How can a small helical protein hold on to a surface where leucines lie among glutamines, lysines and glutamates? Nonpolar side chains generally benefit from being covered, while polar and charged groups need partners to replace any water they lose. This is the problem posed by a largely helical site on a DinB family protein from Saprospirales.

The target sequence is: MDCKEGTVNITRQINQLLKLVHPHAYSMPLKIFDGSTLGQHFRHIFDFYDCLLRGTSEGMVDYASRKRNEQMEKDPRYAEQAFQQVEHACHNLREGQPLMVRADFSSFLKDDRPLVGSTVGRELMFAYDHAVHHLALVKIGLKEALPEARADDHLGVAPSTLKHRNGTIHNTPKPKN

The starting binder, a minibinder of 65 residues, is: NMANLSEEEIAAIAATLRQFDFSGEQIVGILRANARRYSGDPALAGRLRSQAERVEREAERERRQ

The predicted pose of the binder on its target:
């Protein structure tokens, strides 16, 4: 498996998750994220891949030059199409292709952003690791968002006092069973 | 678009949720919520419910071990 296969696999997993996230939950501020949303995390993942793909045609990538498209944060269907485009574009990449990366080392304003040599394959690994980091946060956020949506959708819980079980009992993590 | 999801794609979605450390109960809830959301497409809703039942049976077997 090469770095391109890793990218194809992770974008497919992302799209599988996006199919399940209702638009309301996608843009809902979450307490675990201090008010940030699931959509913002998916947009961060996409922005790095988008920077890389645009950079391959120019021979230089700058991950600080992100588009921050609001549709990526607000609409999971839009995000799904965007990740499909990443998957498709990835097939045409050559991992050995040289690529310059505009670094960003300064936290005190030195206007010094040197170019560092790399390859498309190395930058695919970087974008993949960045995506894995955000997906770990998405996993946590989904658990906050999904119980809320699940409660709305499984009416048997809401009310229905009659789903009260009968003695089943012992350490029953599932409701009634 | 959910409308064209095959049984294989729905199973892959469930597997991804499991890789993301969701419990069988949580996965069942997500699938059933989506079946209700797409109740206007009985074939899709049925496929979602069938996968939820499969996940539920798998979770039951794991508890018995």
């Amino acid at each position: 498996m090469d770095c391109k296969e890793g990218t194809v696999n992770i974008t497919r997993q992302i799209n599988q998750l996006l199919k399940l996230v209702h638009p309301h939950a996608y843009s809902m501020p979450l307490k675990i994220f201090d008010g940030s949303t699931l959509g913002q995390h998916f947009r961060h993942i996409f922005d790095f891949y988008d920077c890389l793909l645009r950079g391959t045609s120019e021979g230089m990538v700058d991950y600080a030059s992100r588009k921050r498209n609001e549709q990526m944060e607000k609409d999971p269907r839009y995000a799904e199409q965007a990740f499909q485009q990443v998957e498709h574009a990835c097939h045409n990449l050559r991992e050995g292709q040289p690529l310059m990366v505009r670094a960003d080392f300064s936290s005190f304003l030195k206007d010094d952003r040197p170019l560092v040599g790399s390859t498309v394959g190395r930058e695919l690994m970087f974008a993949y690791d960045h995506a894995v980091h955000h997906l770990a946060l998405v996993k946590i956020g989904l658990k906050e968002a999904l119980p809320e949506a699940r409660a709305d959708d499984h009416l048997g819980v809401a009310p229905s006092t009659l789903k009260h079980r009968n003695g089943t009992i012992h350490n029953t993590p599932k409701p009634k069973n | 678009n959910m409308a064209n999801l095959s049984e294989e794609e729905i199973a892959a979605i469930a597997a991804t949720l499991r890789q993301f450390d969701f419990s069988g109960e949580q996965i069942v809830g997500i699938l059933r919520a989506n079946a209700r959301r797409y109740s206007g497409d009985p074939a899709l809703a049925g496929r979602l419910r069938s996968q939820a039942e499969r996940v539920e049976r798998e979770a039951e077997r794991e508890r018995r071990q």

All structures and binding outcomes here are computed predictions, and none is measured.

In the starting model, the binder's first helix lays Ile13, Thr16, Leu17 and Gln19 along the target helix bearing Gln13, Gln16, Leu17 and Leu20. Binder Phe20 and Phe22 reach another helical stretch, from target Leu135 to Lys143. The binder's second helix sets Ile30 against target Leu20 and Arg37 against target His22. Each variant is made from the best design so far, called the parent, and is compared with it.

Does changing Phe20 to Tyr and Glu60 to Ser make the binder bind the target better? No, predicted binding stays about the same. Tyrosine keeps the ring's contacts with target Leu17, Leu135 and Lys139 and adds a hydrogen bond to target Gln13, while contacts with target Glu148 and Ala149 appear elsewhere. Binder position 60, in the third helix, has no lasting contact in either form. The site seems to accept a hydroxyl, whose new bond may only repay the cost of leaving water. Neither change is kept.

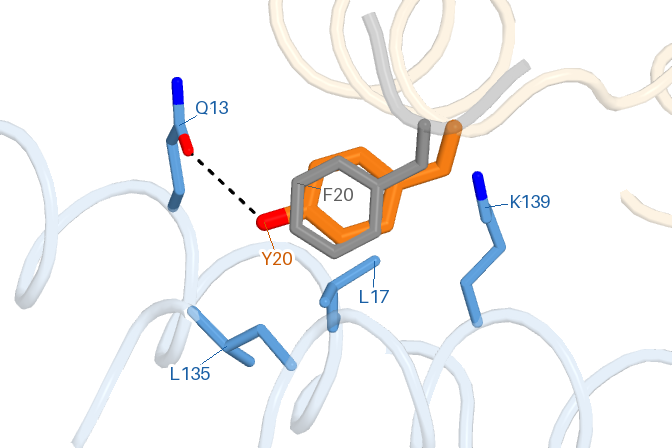
Phe20 to Tyr is shown with target Gln13, Leu17, Leu135 and Lys139, with the old side chain in gray, the new one in orange and the target residues in blue. These views use one predicted model apiece and draw its polar contacts as dashes; the text counts only contacts that most of the models share.

Would changing Asn34 to Gln tighten or loosen the grip on the target? It is predicted to tighten it greatly. Asparagine at this position in the second helix only grazes target Leu20, whereas glutamine rests against that leucine and hydrogen bonds to its backbone. Binder Ile30 also gains contact with target Glu148. Glutamine carries the same amide on a chain one methylene longer, which probably supplies the reach that asparagine lacks. This variant becomes the parent.

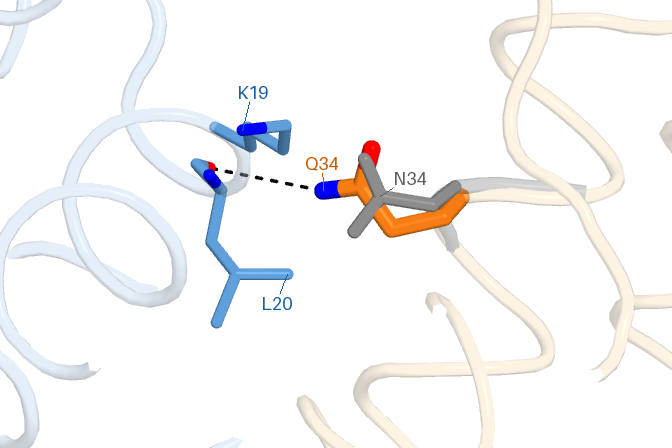
Asn34 to Gln is shown beside target Lys19 and Leu20.

Is the Phe20 to Pro variant a gain, a loss or neutral for binding? It is a large predicted loss. The parent's ring lies against target Leu17, Leu135 and Lys139, but the variant cannot be placed reliably on the target, so its contacts are unknown. Proline removes both the aromatic surface and a backbone NH, and may distort the end of the first helix. Phe20 stays.

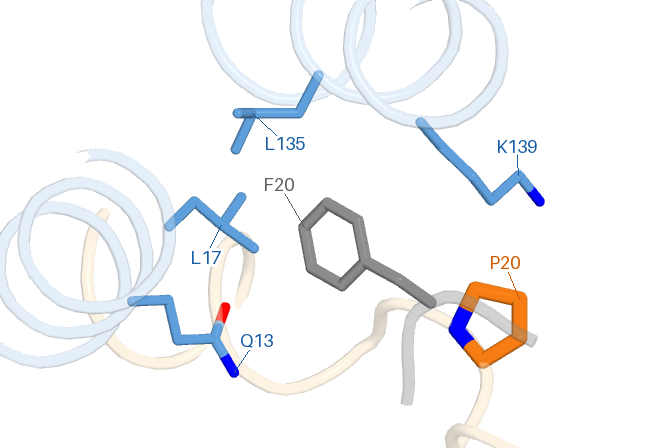
Phe20 to Pro is laid onto the parent's pose, with target Gln13, Leu17, Leu135 and Lys139.

If Phe20 were changed to Leu, would the result be a stronger or weaker binder? Much weaker, by prediction. The new leucine still touches target Leu17, and its backbone hydrogen bonds to target Lys139, but the packing against target Leu135 and Lys139 is gone. Leucine is nonpolar and suits a helix, so those properties appear insufficient here. A broad aromatic ring is probably needed to span these target residues. The parent is unchanged.

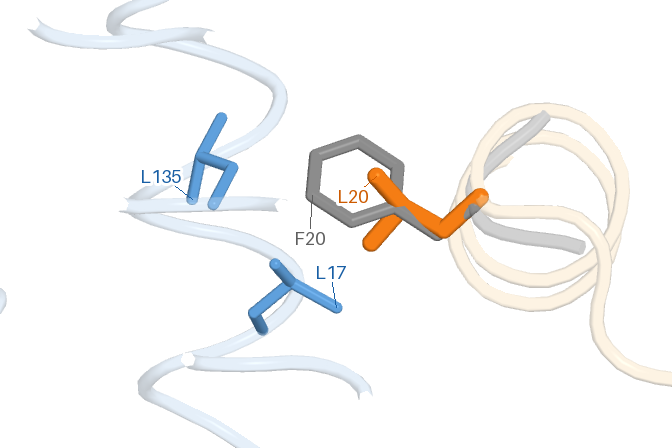
Phe20 to Leu is shown with target Leu17 and Leu135, with the old binder laid onto the new pose.

Does changing Gln34 to His and Gln51 to Met bring about stronger binding than the parent's? No, modelled binding weakens. Histidine keeps both the contact with target Leu20 and the hydrogen bond to its backbone, and binder position 51, in the third helix, makes no steady contact before or after. Elsewhere, binder Ile30 leaves target Leu20, and target Lys19 loses binder Met2 while gaining binder Ile13. A rigid ring might shift the surrounding fit, but the contacts at the changed positions do not explain the loss, and either change could be responsible. Both are dropped.

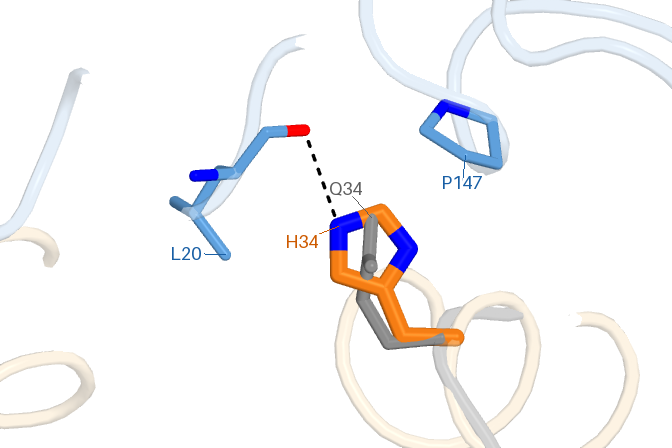
Gln34 to His is shown with target Leu20 and Pro147, with the old binder laid onto the new pose.

Is the variant with Ala12 to Leu and Thr16 to Ile a stronger or weaker binder than the parent? It is expected to be far weaker. In the parent's first helix, Ala12 just brushes target Gln16, while Thr16 hydrogen bonds to that glutamine and nestles against target Gln13 and Leu17. The variant has no dependable bound arrangement. Isoleucine lacks threonine's hydroxyl, and both changes add nonpolar bulk near target amides. Crowding or a lost hydrogen bond is plausible, though the two changes cannot be separated. Neither is carried forward.

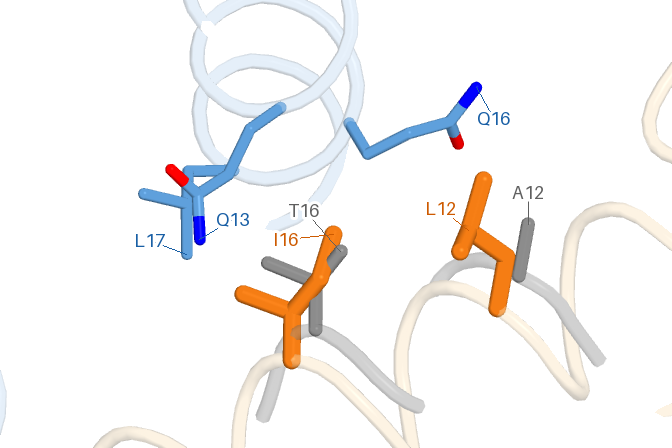
Thr16 to Ile and Ala12 to Leu are shown with target Gln13, Gln16 and Leu17.

Does changing Asp21 to Gly make the binder bind better? No, it is predicted to bind worse. Asp21, in the loop after the first helix, forms a salt bridge with target Lys139 and uses its backbone to hydrogen bond to target Lys143. Glycine only skims the two lysines. It removes a negative charge from a positive patch and probably also makes the loop too flexible to hold its backbone in place. Asp21 remains.

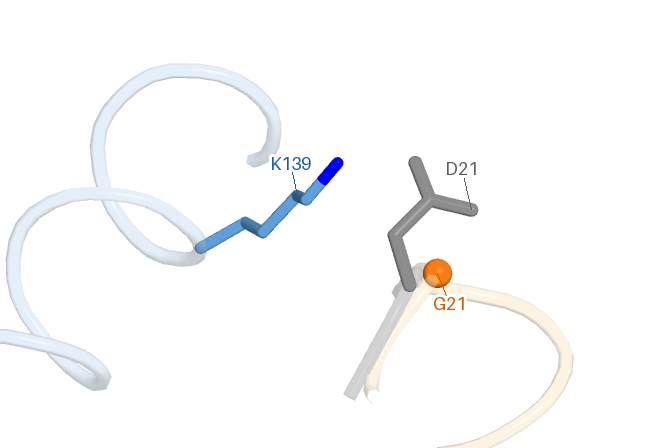
Asp21 to Gly is shown next to target Lys139.

Would changing Asn1 to Ser and Gly46 to Ser tighten or loosen the grip? The prediction is that it tightens. Asn1 has no persistent partner on the target, but Ser1 hydrogen bonds through its backbone to target Glu80. Binder position 46 makes no steady target contact either way, although replacing glycine could stabilize the third helix. Either change may contribute, and a backbone bond does not by itself show a need for serine's side chain. Both pass into the new parent.

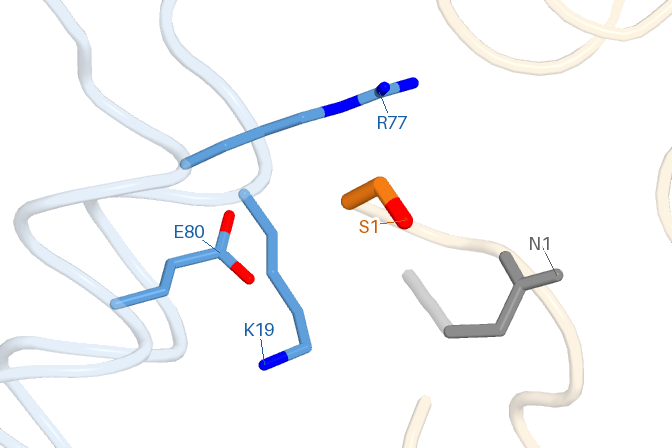
Asn1 to Ser is shown with target Lys19, Arg77 and Glu80, with the old binder laid onto the new pose.

Does the variant with Leu5 to Ser and Gln26 to Glu count as a gain, a loss or neutral? It is a gain in computed binding. Gln26, in the second helix, touches target Ala149. Glutamate keeps that contact, extends it to target Arg150 and forms a salt bridge with target Lys143. In the binder's opening loop, Ser5 retains only a trace of the leucine's contact with target Lys19. Placing an acid near basic residues is a reasonable explanation, but the serine's share is unknown. The variant becomes the parent, with both changes.

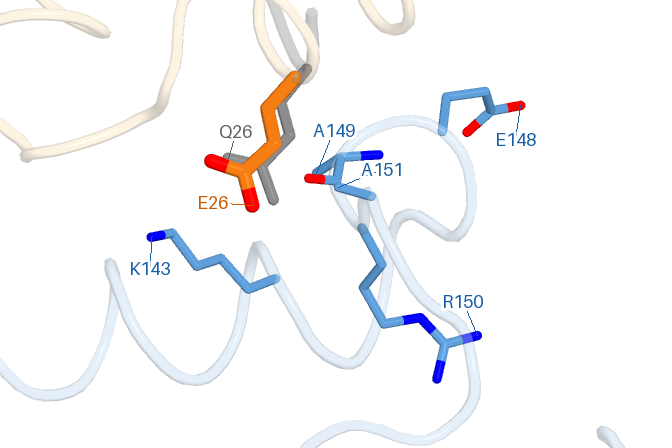
Gln26 to Glu is shown with target Lys143, Glu148, Ala149, Arg150 and Ala151.

If Phe22 were changed to Trp, would you call the result a stronger or weaker binder? Weaker, as modelled. From its loop, Phe22 fits against target Leu142, Lys143 and Ala149, and tryptophan loses the alanine. The backbone hydrogen bonds from binder Ser1 to target Glu80 and from binder Asp21 to target Lys143 also disappear, though binder Ile13 picks up target Lys19. The larger ring may force the binder to sit differently. Phe22 is retained.

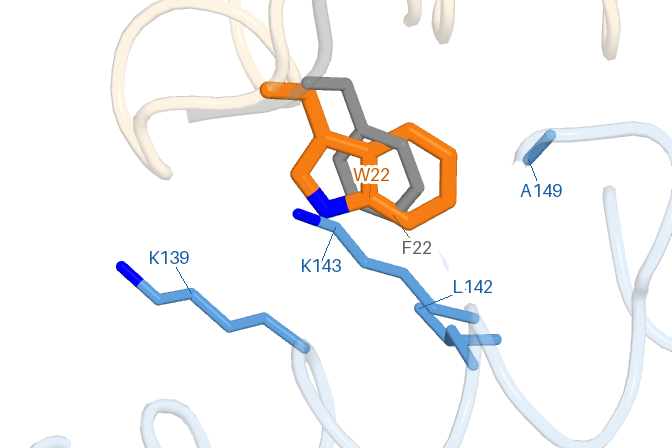
Phe22 to Trp is shown among target Lys139, Leu142, Lys143 and Ala149.

Does changing Asp21 to Gly and Ala33 to Gly bring about stronger binding? No, predicted binding weakens. In this parent, Asp21 holds target Lys143 through a backbone hydrogen bond, and Gly21 loses it, barely reaching target Lys139. In the second helix, Ala33 rests on target Glu148, while Gly33 only brushes target Leu146, Pro147 and Glu148. Both interface phenylalanines of the binder shift their contacts, and its Ser1 lets go of target Glu80. The loss agrees with that for Asp21 to Gly alone. Since this parent shows no salt bridge at Asp21, loop shape may matter as well as charge. Neither change is kept.

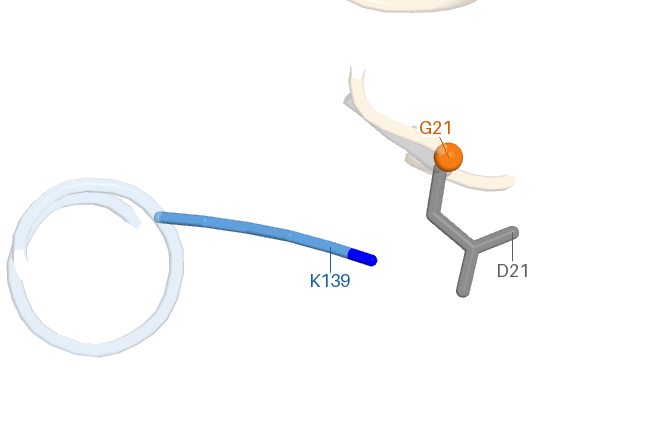
Asp21 to Gly in this variant is shown with target Lys139.

Is the variant with Phe22 to Tyr and Gly29 to His stronger or weaker than the parent? Its computed binding is much weaker. Tyr22 hydrogen bonds to the backbone of target Lys139 and stays against target Lys143, but gives up target Leu142 and Ala149. His29, in the second helix, leans on target Glu148, which glycine scarcely touches. Binder Asp21 loses its bond to target Lys143 and binder Ile30 leaves target Leu20, while binder Ile13 gains target Lys19. As with tryptophan, an enlarged ring may spoil a close nonpolar fit, though the histidine could share the blame. The parent stands.

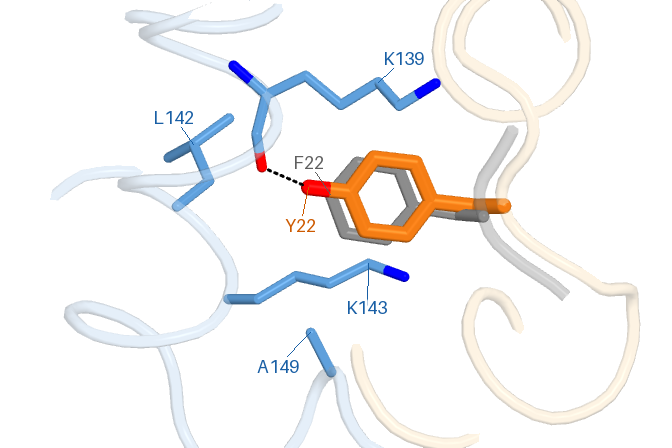
Phe22 to Tyr is shown among target Lys139, Leu142, Lys143 and Ala149.

Does changing Ala12 to Ser and Arg37 to Tyr improve binding? No, the variant is expected to bind worse. Ser12 turns a glancing contact with target Gln16 into a hydrogen bond, and Tyr37 lies against target His22 as arginine does. Binder Phe22 loses target Ala149. The local contacts offer no clear reason for the decline, and neither change can be singled out. Both are discarded.

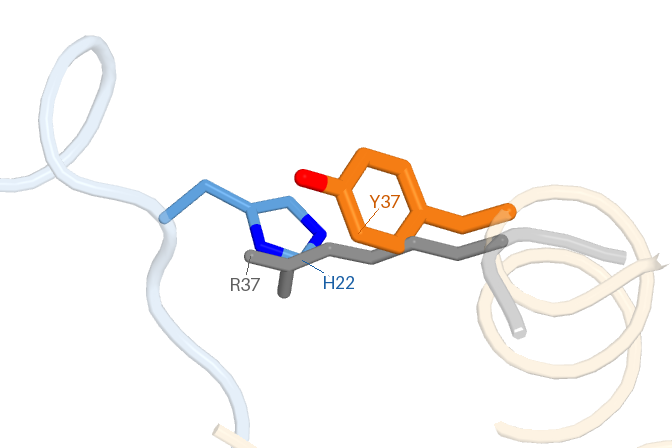
Arg37 to Tyr is shown beside target His22.

Would changing Ala33 to Gly on its own tighten or loosen the grip? Likely neither, according to the prediction. Removing the methyl group ends the contact with target Glu148, and binder Phe22 slips away from target Ala149, so these contacts appear dispensable here. This also suggests that Asp21 to Gly drives the loss when the two glycines come together. The parent keeps Ala33.

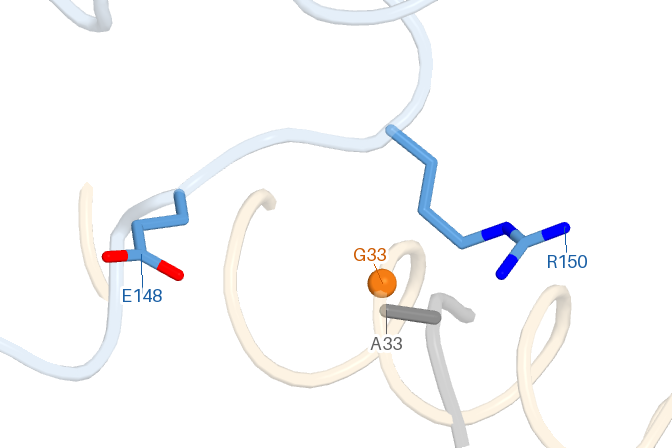
Ala33 to Gly is shown with target Glu148 and Arg150.

Is the Gly29 to Lys variant a gain, a loss or neutral? It is neutral for predicted binding. Glycine makes faint contact with target Glu148, and lysine makes similarly faint contact with target Arg150, forming no salt bridge with the glutamate. The long side chain probably remains mostly in water, where its charge adds little. Gly29 stays.

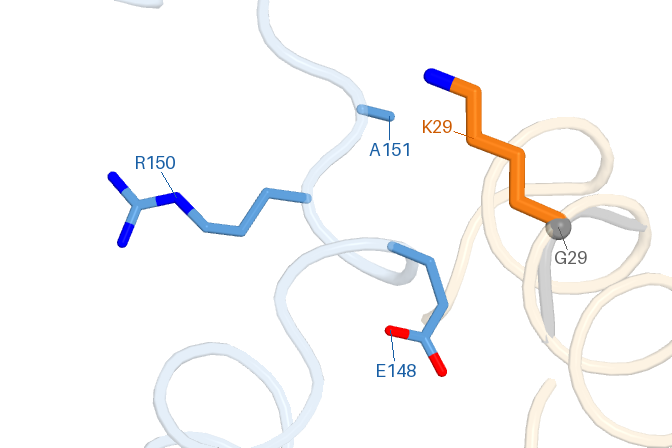
Gly29 to Lys is shown with target Glu148, Arg150 and Ala151.

If Thr16 were changed to Gln, would the result be a stronger or weaker binder? Far weaker, by prediction. The new glutamine still meets target Gln13 and Leu17 but lacks threonine's hydrogen bond to target Gln16. Binder Gln19 also loses its bond to target Gln13, and binder Ile30 leaves target Leu20. New contacts with target Lys19 and Leu142 apparently do not compensate. Polarity alone seems insufficient here, and a need for a hydroxyl on a short side chain would fit the isoleucine variant too. Thr16 is kept.

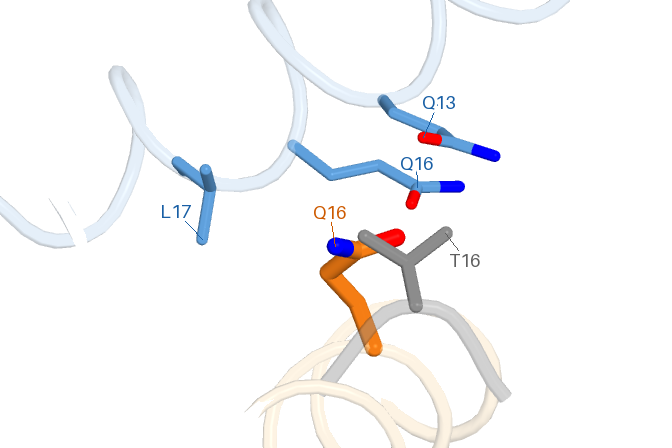
Binder Thr16 to Gln is shown with target Gln13, Gln16 and Leu17.

The best design overall combines Asn1 to Ser, Leu5 to Ser, Gln26 to Glu, Asn34 to Gln and Gly46 to Ser. It is predicted to bind far better than the starting binder, and its interface is modelled with confidence.

Its sequence is: SMANSSEEEIAAIAATLRQFDFSGEEIVGILRAQARRYSGDPALASRLRSQAERVEREAERERRQ

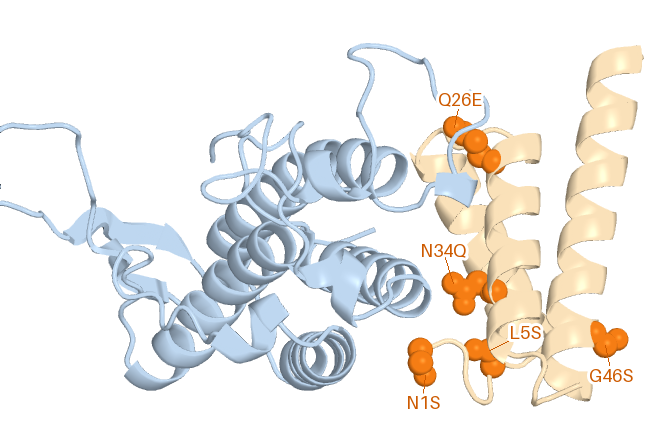
The whole final complex is shown with the target in pale blue, the binder in pale orange and the side chains that differ from the start as orange spheres.

The predictions favor a binder with a closely fitted nonpolar center. Binder position 20 does best with an aromatic ring across target Leu17, Leu135 and Lys139, and position 22 with phenylalanine against target Leu142 and Lys143. Binder Ile13, Leu17 and Ile30 cover target Leu20. They are not varied here, but several variants with weaker predicted binding lose that Ile30 contact.

Around this center, the predictions favor polar side chains of suitable length: a short threonine at binder position 16 for target Gln16, a glutamine at 34 to reach the backbone of target Leu20, and an aspartate at 21 beside target Lys139 and Lys143. Glutamate at binder position 26 and serines at 1, 5 and 46 are also favored, though only on the evidence of paired changes. The changes tried alone at positions 29 and 33 make little difference.

The predictions argue against leucine or proline at binder position 20, larger rings at 22, glycine at 21 and bulkier replacements at 16. They also caution against judging a change by a new hydrogen bond alone, especially when existing nonpolar packing is lost along with it.